# Mutating a minibinder against a phage major capsid protein

The target is a phage major capsid protein from Hyphomicrobiales, possibly a single domain of it.

Target sequence: MVTFREKRVQEIVDDESLTTEEKIAKLREIESEARALQRAASESPMGDDDGLQGELRQVRMALDKLGAKEPKKGAASL

Starting minibinder: SLPPADVRAVLRIISDYNILAKNASPEATRRYRREAALIGIGRFGADRALVLFRALRDRFERLAEETGDPAEARYASILNDLIDEVIRLAN

Structure prediction before any mutation:
């Protein structure tokens, strides 16, 4: 189950039909989606995060490898 | 308040649907949407699935207003589609 989320990130990184900018855009979308799920979950008592923290870590590493710069927002992570 | 296990189950349903439908044809998207609704009905029953989907839809709408993040609005929209599908399947 965690493998499905990890495979999705790696499939984007390895997709030779995508430009670097397309890869970055897709990875930032996954990051945003995972954080949205985490926010919704945190309004209930804590349980498993269903691998969302691991996915976010993997996405950030992929974005760094691709040379994406972190947006200047000021707010910290989840 | 919503039980945490039920929240996690709904979040899994909409996350899986979002991944599957993102690049799917309209026909595949309709199939994935029906399957997601059926998973909810099977786990909770139709009435409880609607209660949970509506509550989380409202939560995502609130988060969308607070954060401005399009992903929050997308999950709210997905839940609206699942609510409609549960209603169609029940009738």
């Amino acid at each position: 189950m965690v493998t499905f989320r990890e495979k999705r990130v790696q499939e984007i990184v390895d997709d030779e039909s995508l430009t670097t900018e397309e890869k970055i855009a897709k990875l930032r979308e996954i990051e945003s989606e995972a954080r949205a799920l985490q926010r919704a979950a945190s309004e209930s008592p804590m349980g498993d995060d269903d691998g969302l923290q691991g996915e976010l870590r993997q996405v950030r590493m992929a974005l760094d490898k691709l040379g994406a710069k972190e947006p200047k927002k000021g707010a910290a992570s989840l | 308040s919503l039980p945490p296990a039920d929240v996690r189950a709904v979040l899994r349903i909409i996350s899986d649907y979002n991944i599957l439908a993102k690049n799917a044809s309209p026909e595949a998207t309709r199939r994935y949407r029906r399957e997601a609704a059926l998973i909810g009905i099977g786990r909770f029953g139709a009435d409880r699935a609607l209660v949970l989907f509506r509550a989380l839809r409202d939560r995502f709408e609130r988060l969308a207003e607070e954060t401005g993040d399009p992903a929050e609005a997308r999950y709210a929209s997905i839940l609206n589609d699942l609510i409609d599908e549960v209603i169609r399947l029940a009738n």

All structures and changes in binding here are predicted, not measured.

Round 1. Val7His, Leu11Trp and Ile19Glu are tried together, and modelled binding drops. Trp11 keeps leucine's contacts with target Leu37 and Ala41 and adds Ala40 and Met46, while His7 also reaches Met46. Glu19 replaces packing against target Arg8 with a salt bridge, but sits near the like-charged Glu33. Binder Arg8 and Arg12 lose their hold on target Asp48 and Asp50, which may outweigh the gains. The starting design remains the current lead.

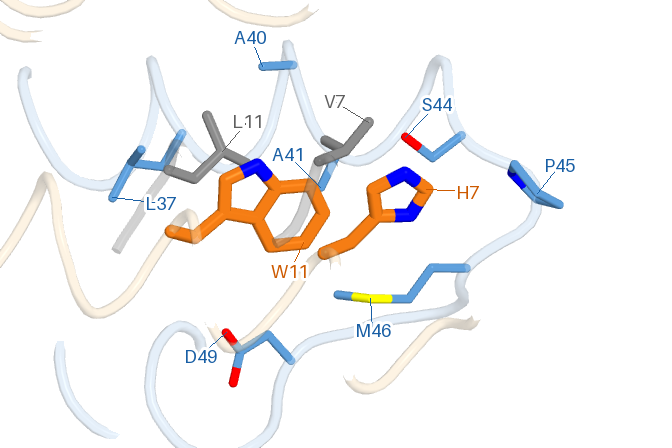
Leu11Trp and Val7His near target Leu37, Ala41 and Met46, with old side chains gray, new ones orange and target residues blue. Dashes in these pictures mark polar contacts in a single prediction; some don't hold up in repeat predictions, and the text doesn't count them.

Round 2. The Asp69Glu, Glu72Asp and Tyr75Phe variant has higher predicted affinity than the current lead. In helix 4, Phe75 lies against target Glu33, Ala36 and Leu37 as tyrosine did, and Asp72 keeps the salt bridge to target Arg39. Loop residue 69 loses its bonds to target Ser32 and Arg39. Shedding the ring's hydroxyl may suit this partly nonpolar patch, but no mutation can be credited alone. All three carry forward.

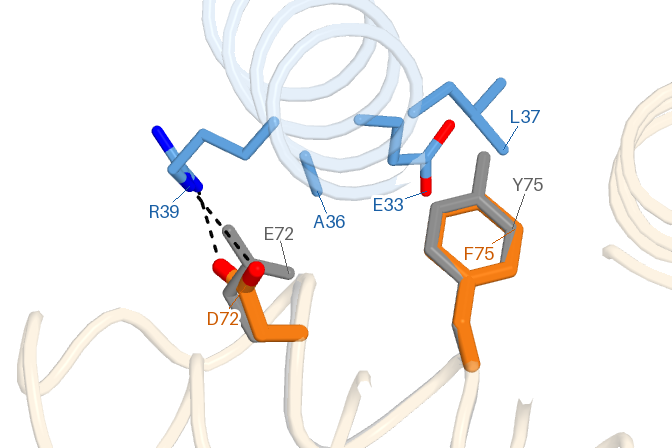
Tyr75Phe and Glu72Asp with target Glu33, Ala36, Leu37 and Arg39.

Round 3. Pro4Trp, Leu20Phe and Ala71Leu push predicted binding downward. Trp4 trades proline's contact with target Pro45 for Ala41, Ser44, Met46 and Asp49. Phe20 newly meets target Phe4, and Leu71 keeps alanine's partners. Binder Thr67 and Asp72 lose packing against the target helix, so the added bulk may shift how the binder sits.

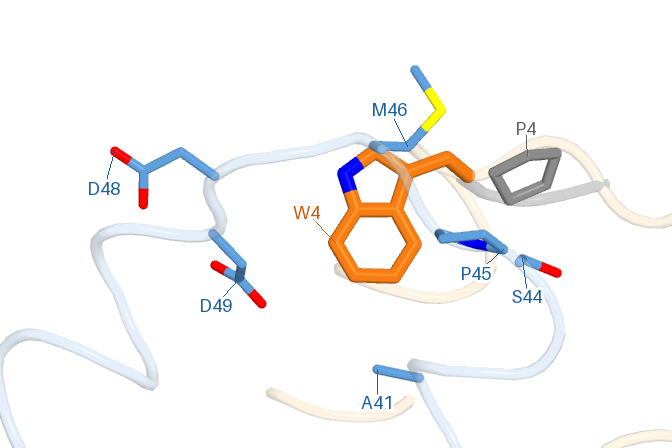
Pro4Trp with target Ala41, Ser44, Pro45, Met46 and Asp49.

Round 4. Under Asp16Thr, Arg59Pro and Glu69Lys, computed binding is impaired. Pro59 gives up arginine's salt bridge to target Glu43 and hydrogen bonds to Ser44 and the Ala40 backbone, and it may distort helix 3. Lys69 brings a positive charge beside target Arg39, another plausible cost. Residue 16 moves from target Met1 to Phe4.

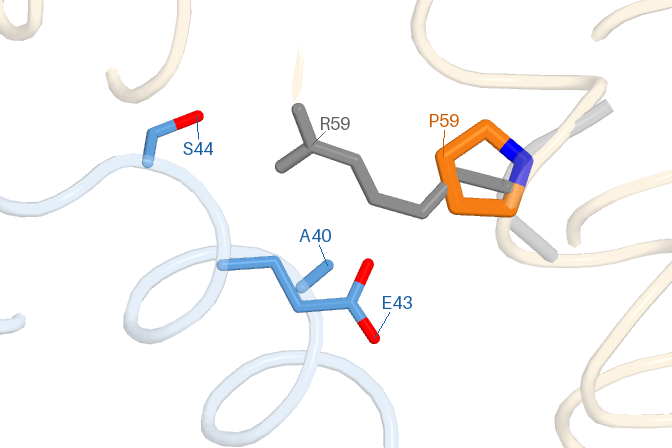
Arg59Pro with target Ala40, Glu43 and Ser44.

Round 5. With Ile39Thr in place, predicted binding stays about level. Neither side chain at this helix 2 position steadily touches the target, which probably explains the tolerance. Binder Arg8 regains contact with target Asp48, but the current lead stands.

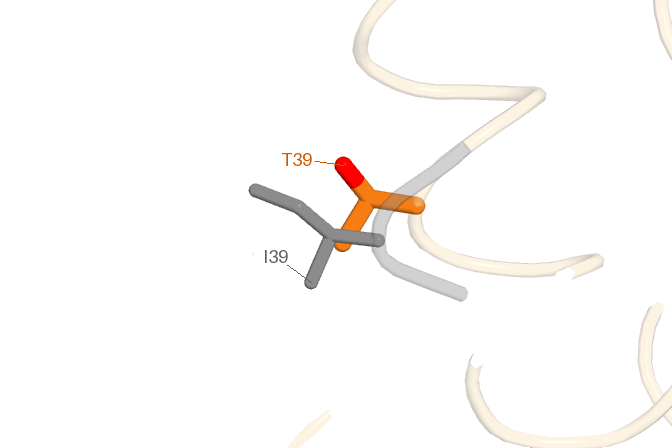
Ile39Thr, with no target residue close enough to draw.

Round 6. Leu38Arg is assessed, and the binder is predicted to perform much like the current lead. This helix 2 position is also outside the interface, and the new charge finds no target partner. Leu38 stays.

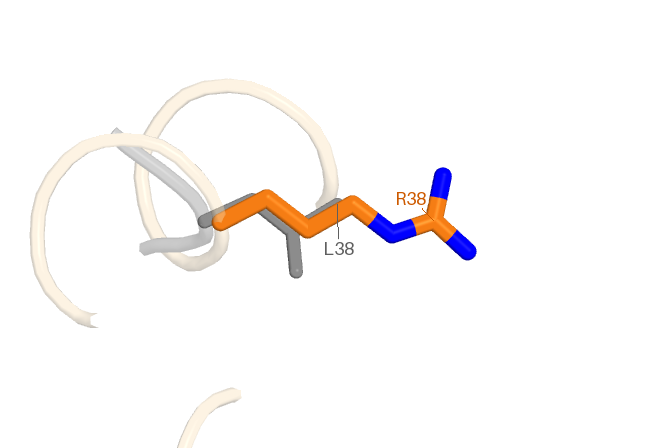
Leu38Arg, with no target residue in range.

Round 7. Asp84Ala is tried, and modelled binding holds roughly steady. Neither residue at this helix 4 site engages the target, so there seems to be little to lose or gain. Asp84 stays.

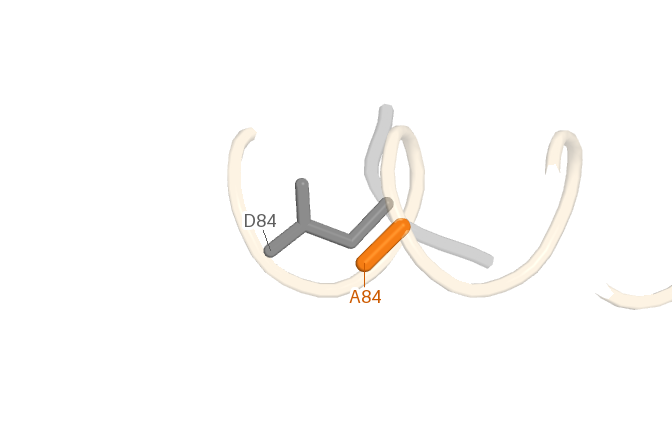
Asp84Ala, with no target residue nearby.

Round 8. The Arg8Glu, Asp16Met and Phe75Arg variant has far lower predicted affinity than the current lead. No reliable bound arrangement emerges, so only the old contacts offer clues. Glu8 would put a negative charge near target Asp48 and Asp50, and Arg75 would replace a ring resting on target Ala36 and Leu37 with a charged group. Either could hurt, as could replacing Asp16, which touches target Met1.

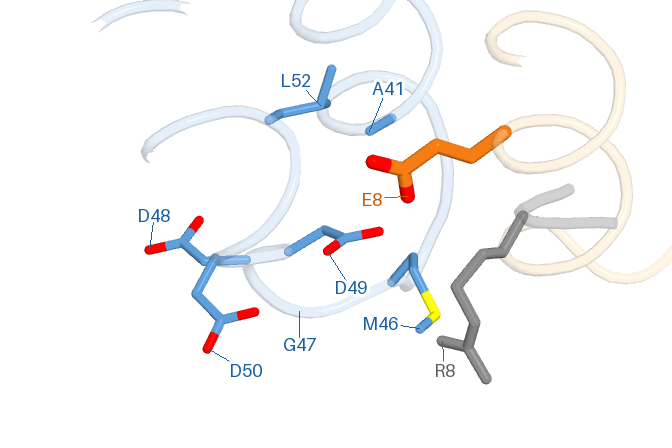
Arg8Glu with target Met46, Gly47, Asp48, Asp49 and Asp50.

Round 9. Ile19Thr leaves predicted binding essentially unmoved. Isoleucine in helix 1 rests against target Phe4 and Arg8, while threonine keeps the Phe4 contact and hydrogen-bonds to that arginine. The trade appears even and is not adopted.

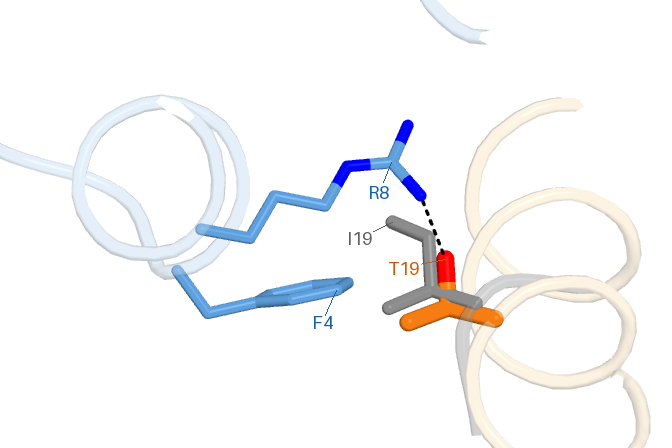
Ile19Thr with target Phe4 and Arg8.

Round 10. Under Ile19Arg, computed binding is broadly preserved. Arg19 leaves target Phe4, lies along Arg5 and forms a salt bridge with Glu55. Repulsion from target Arg5 and Arg8 may cancel that benefit. The current lead keeps Ile19.

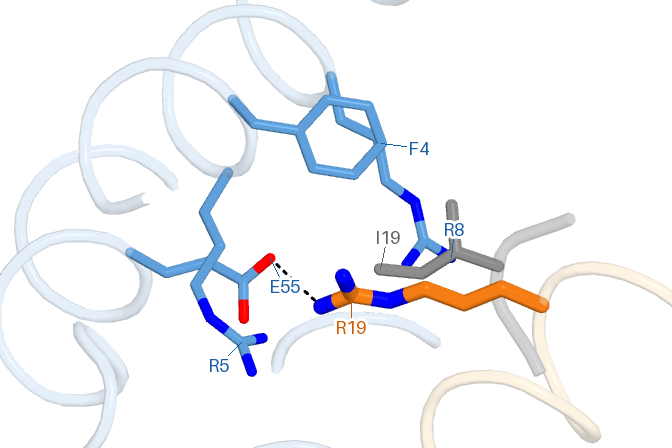
Ile19Arg with target Phe4, Arg5, Arg8 and Glu55.

Round 11. With Leu56Phe in place, predicted binding rises. Leucine in helix 3 makes no lasting target contact, whereas the larger ring reaches target Ala40. Binder Val7 also settles against target Met46, and binder Arg8 hydrogen-bonds to the Met46 backbone and touches Asp48. The ring may fill a gap and help seat this target loop. Phe56 joins the current lead.

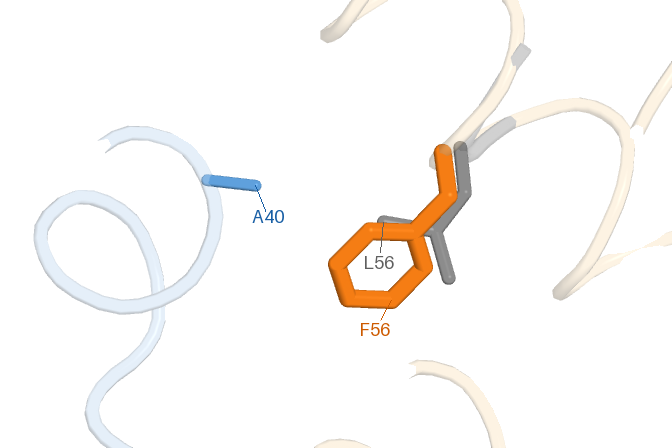
Leu56Phe with target Ala40.

Round 12. Val7Ile, Gly42Arg and Arg54Glu are assessed, and the binder is predicted to underperform the current lead. Ile7 touches target Ser44 and Met46 just as valine does, and binder positions 42 and 54 stay off the interface. The contacts do not explain the loss.

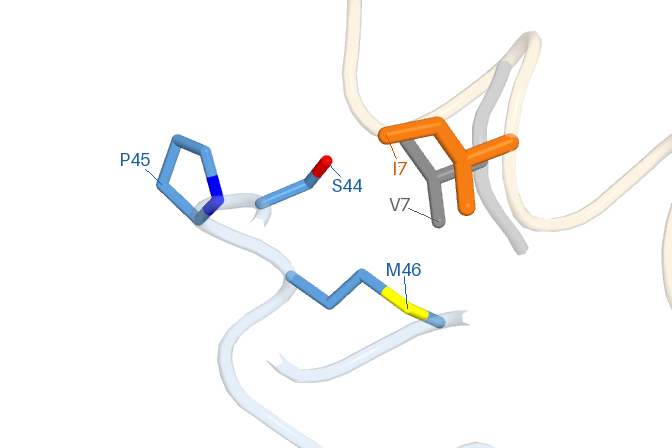
Val7Ile with target Ser44, Pro45 and Met46.

Round 13. Lys22Glu is tried, and modelled binding rises. At the end of helix 1, lysine forms salt bridges with target Glu29 and Glu33 but sits close to target Arg8. Glutamate gives up those bridges and pairs with that arginine, apparently turning repulsion into attraction. Binder Arg12 also gains bonds to target Glu55 and the Asp50 backbone, although binder Leu11 and Phe56 lose contact with target Leu37 and Ala40, respectively. Glu22 carries forward.

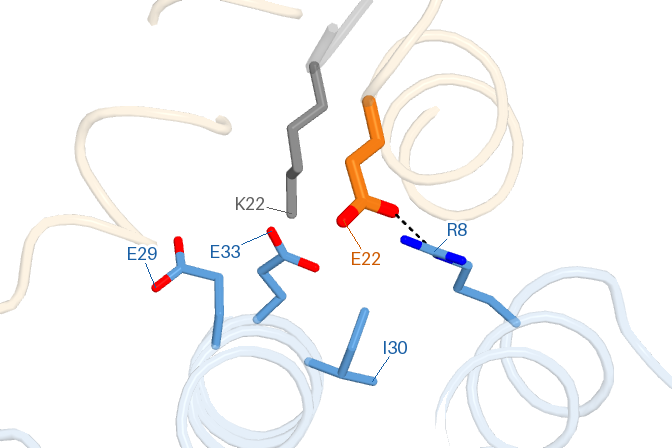
Lys22Glu with target Arg8, Glu29 and Glu33.

Round 14. The Asp16Ile variant's expected affinity is lower than the current lead's. Aspartate in helix 1 lies against target Phe4, while isoleucine meets Met1. Binder Arg12 loses its newly gained bonds and Pro4 leaves target Pro45, so the cost may be indirect.

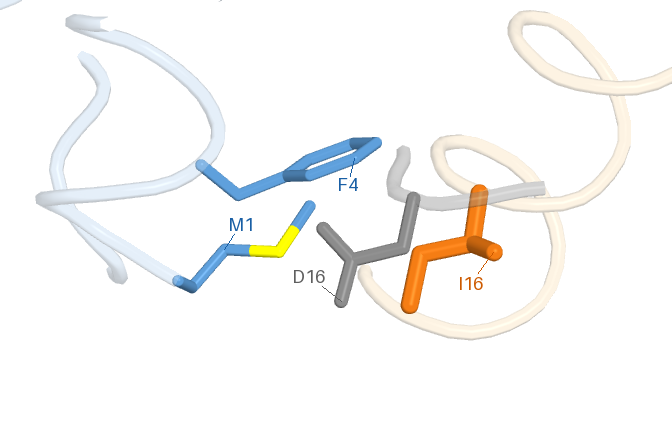
Asp16Ile with target Met1 and Phe4.

Round 15. Arg12Gln, Arg59Ile and Phe60His push predicted binding sharply downward. Gln12 loses the salt bridges to target Asp50 and Glu55. Ile59 still touches target Ala40 and Glu43 but cannot supply arginine's salt bridge or hydrogen bonds, and His60 keeps target Ala40 while losing Ala36. The missing charge pairs are a likely cause, though the three effects cannot be separated.

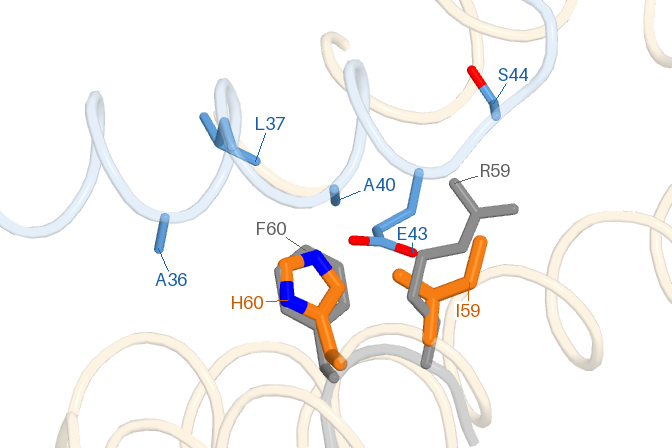
Arg59Ile and Phe60His with target Ala36, Ala40, Glu43 and Ser44.

Round 16. Under Pro4Leu, Glu22Tyr and Asn23Gln, computed binding is impaired. Leu4 keeps target Met46 but loses Pro45, and Tyr22 only grazes target Arg8, forfeiting the salt bridge. Loop residue 23 has little or no contact either way. Binder Val7, Arg8 and Leu11 also lose contacts with the target loop, suggesting that helix 1 loosens at both ends. The current lead stands.

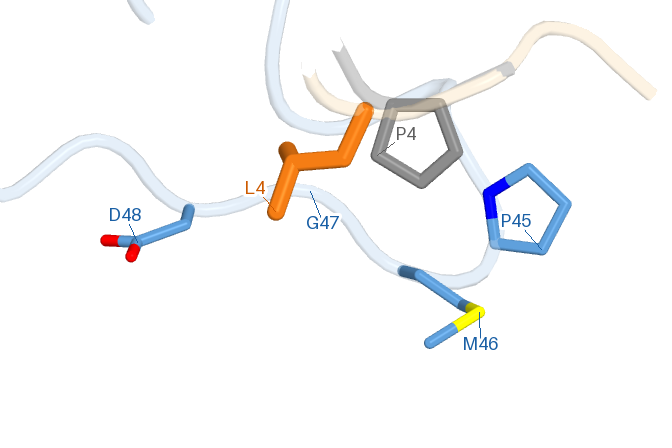
Pro4Leu with target Pro45, Met46, Gly47 and Asp48.

The best design carries Lys22Glu, Leu56Phe, Asp69Glu, Glu72Asp and Tyr75Phe. It is predicted to bind far better than the starting design, with a confidently modelled interface.

Final sequence: SLPPADVRAVLRIISDYNILAENASPEATRRYRREAALIGIGRFGADRALVLFRAFRDRFERLAEETGEPADARFASILNDLIDEVIRLAN

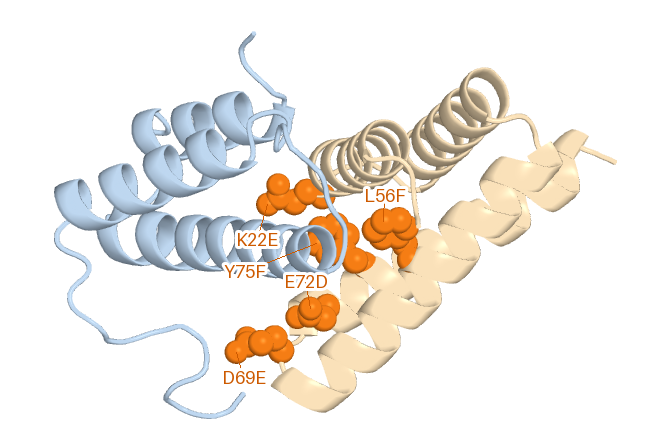
The final complex, with the target pale blue, the binder pale orange and side chains that differ from the start as orange spheres.

Against this target, the predictions favor a nonpolar center bordered by matched charges. Binder Ile14, Phe60, Leu63 and Phe75 cover target Ala36, Leu37 and Ala40, while binder Pro4, Val7 and Leu11 hold the loop around target Met46. Phenylalanine is preferred to leucine at binder position 56, although its direct contact comes and goes.

Around that center, the predictions favor arginines at binder positions 8, 12, 59 and 62, facing target Asp48, Asp50, Glu55 and Glu43. Acidic side chains at binder positions 22 and 72 meet target Arg8 and Arg39, and binder Arg74 pairs with target Glu29 and Glu33. Binder position 19 accepts threonine or arginine, and positions 38, 39 and 84 tolerate the mutations tried without benefit.

The predictions argue against isoleucine at binder position 16. From combined mutations only, they also disfavor removing the binder's Arg8, Arg12 or Arg59, placing a charge at position 75, or adding bulk at positions 4, 7 and 11.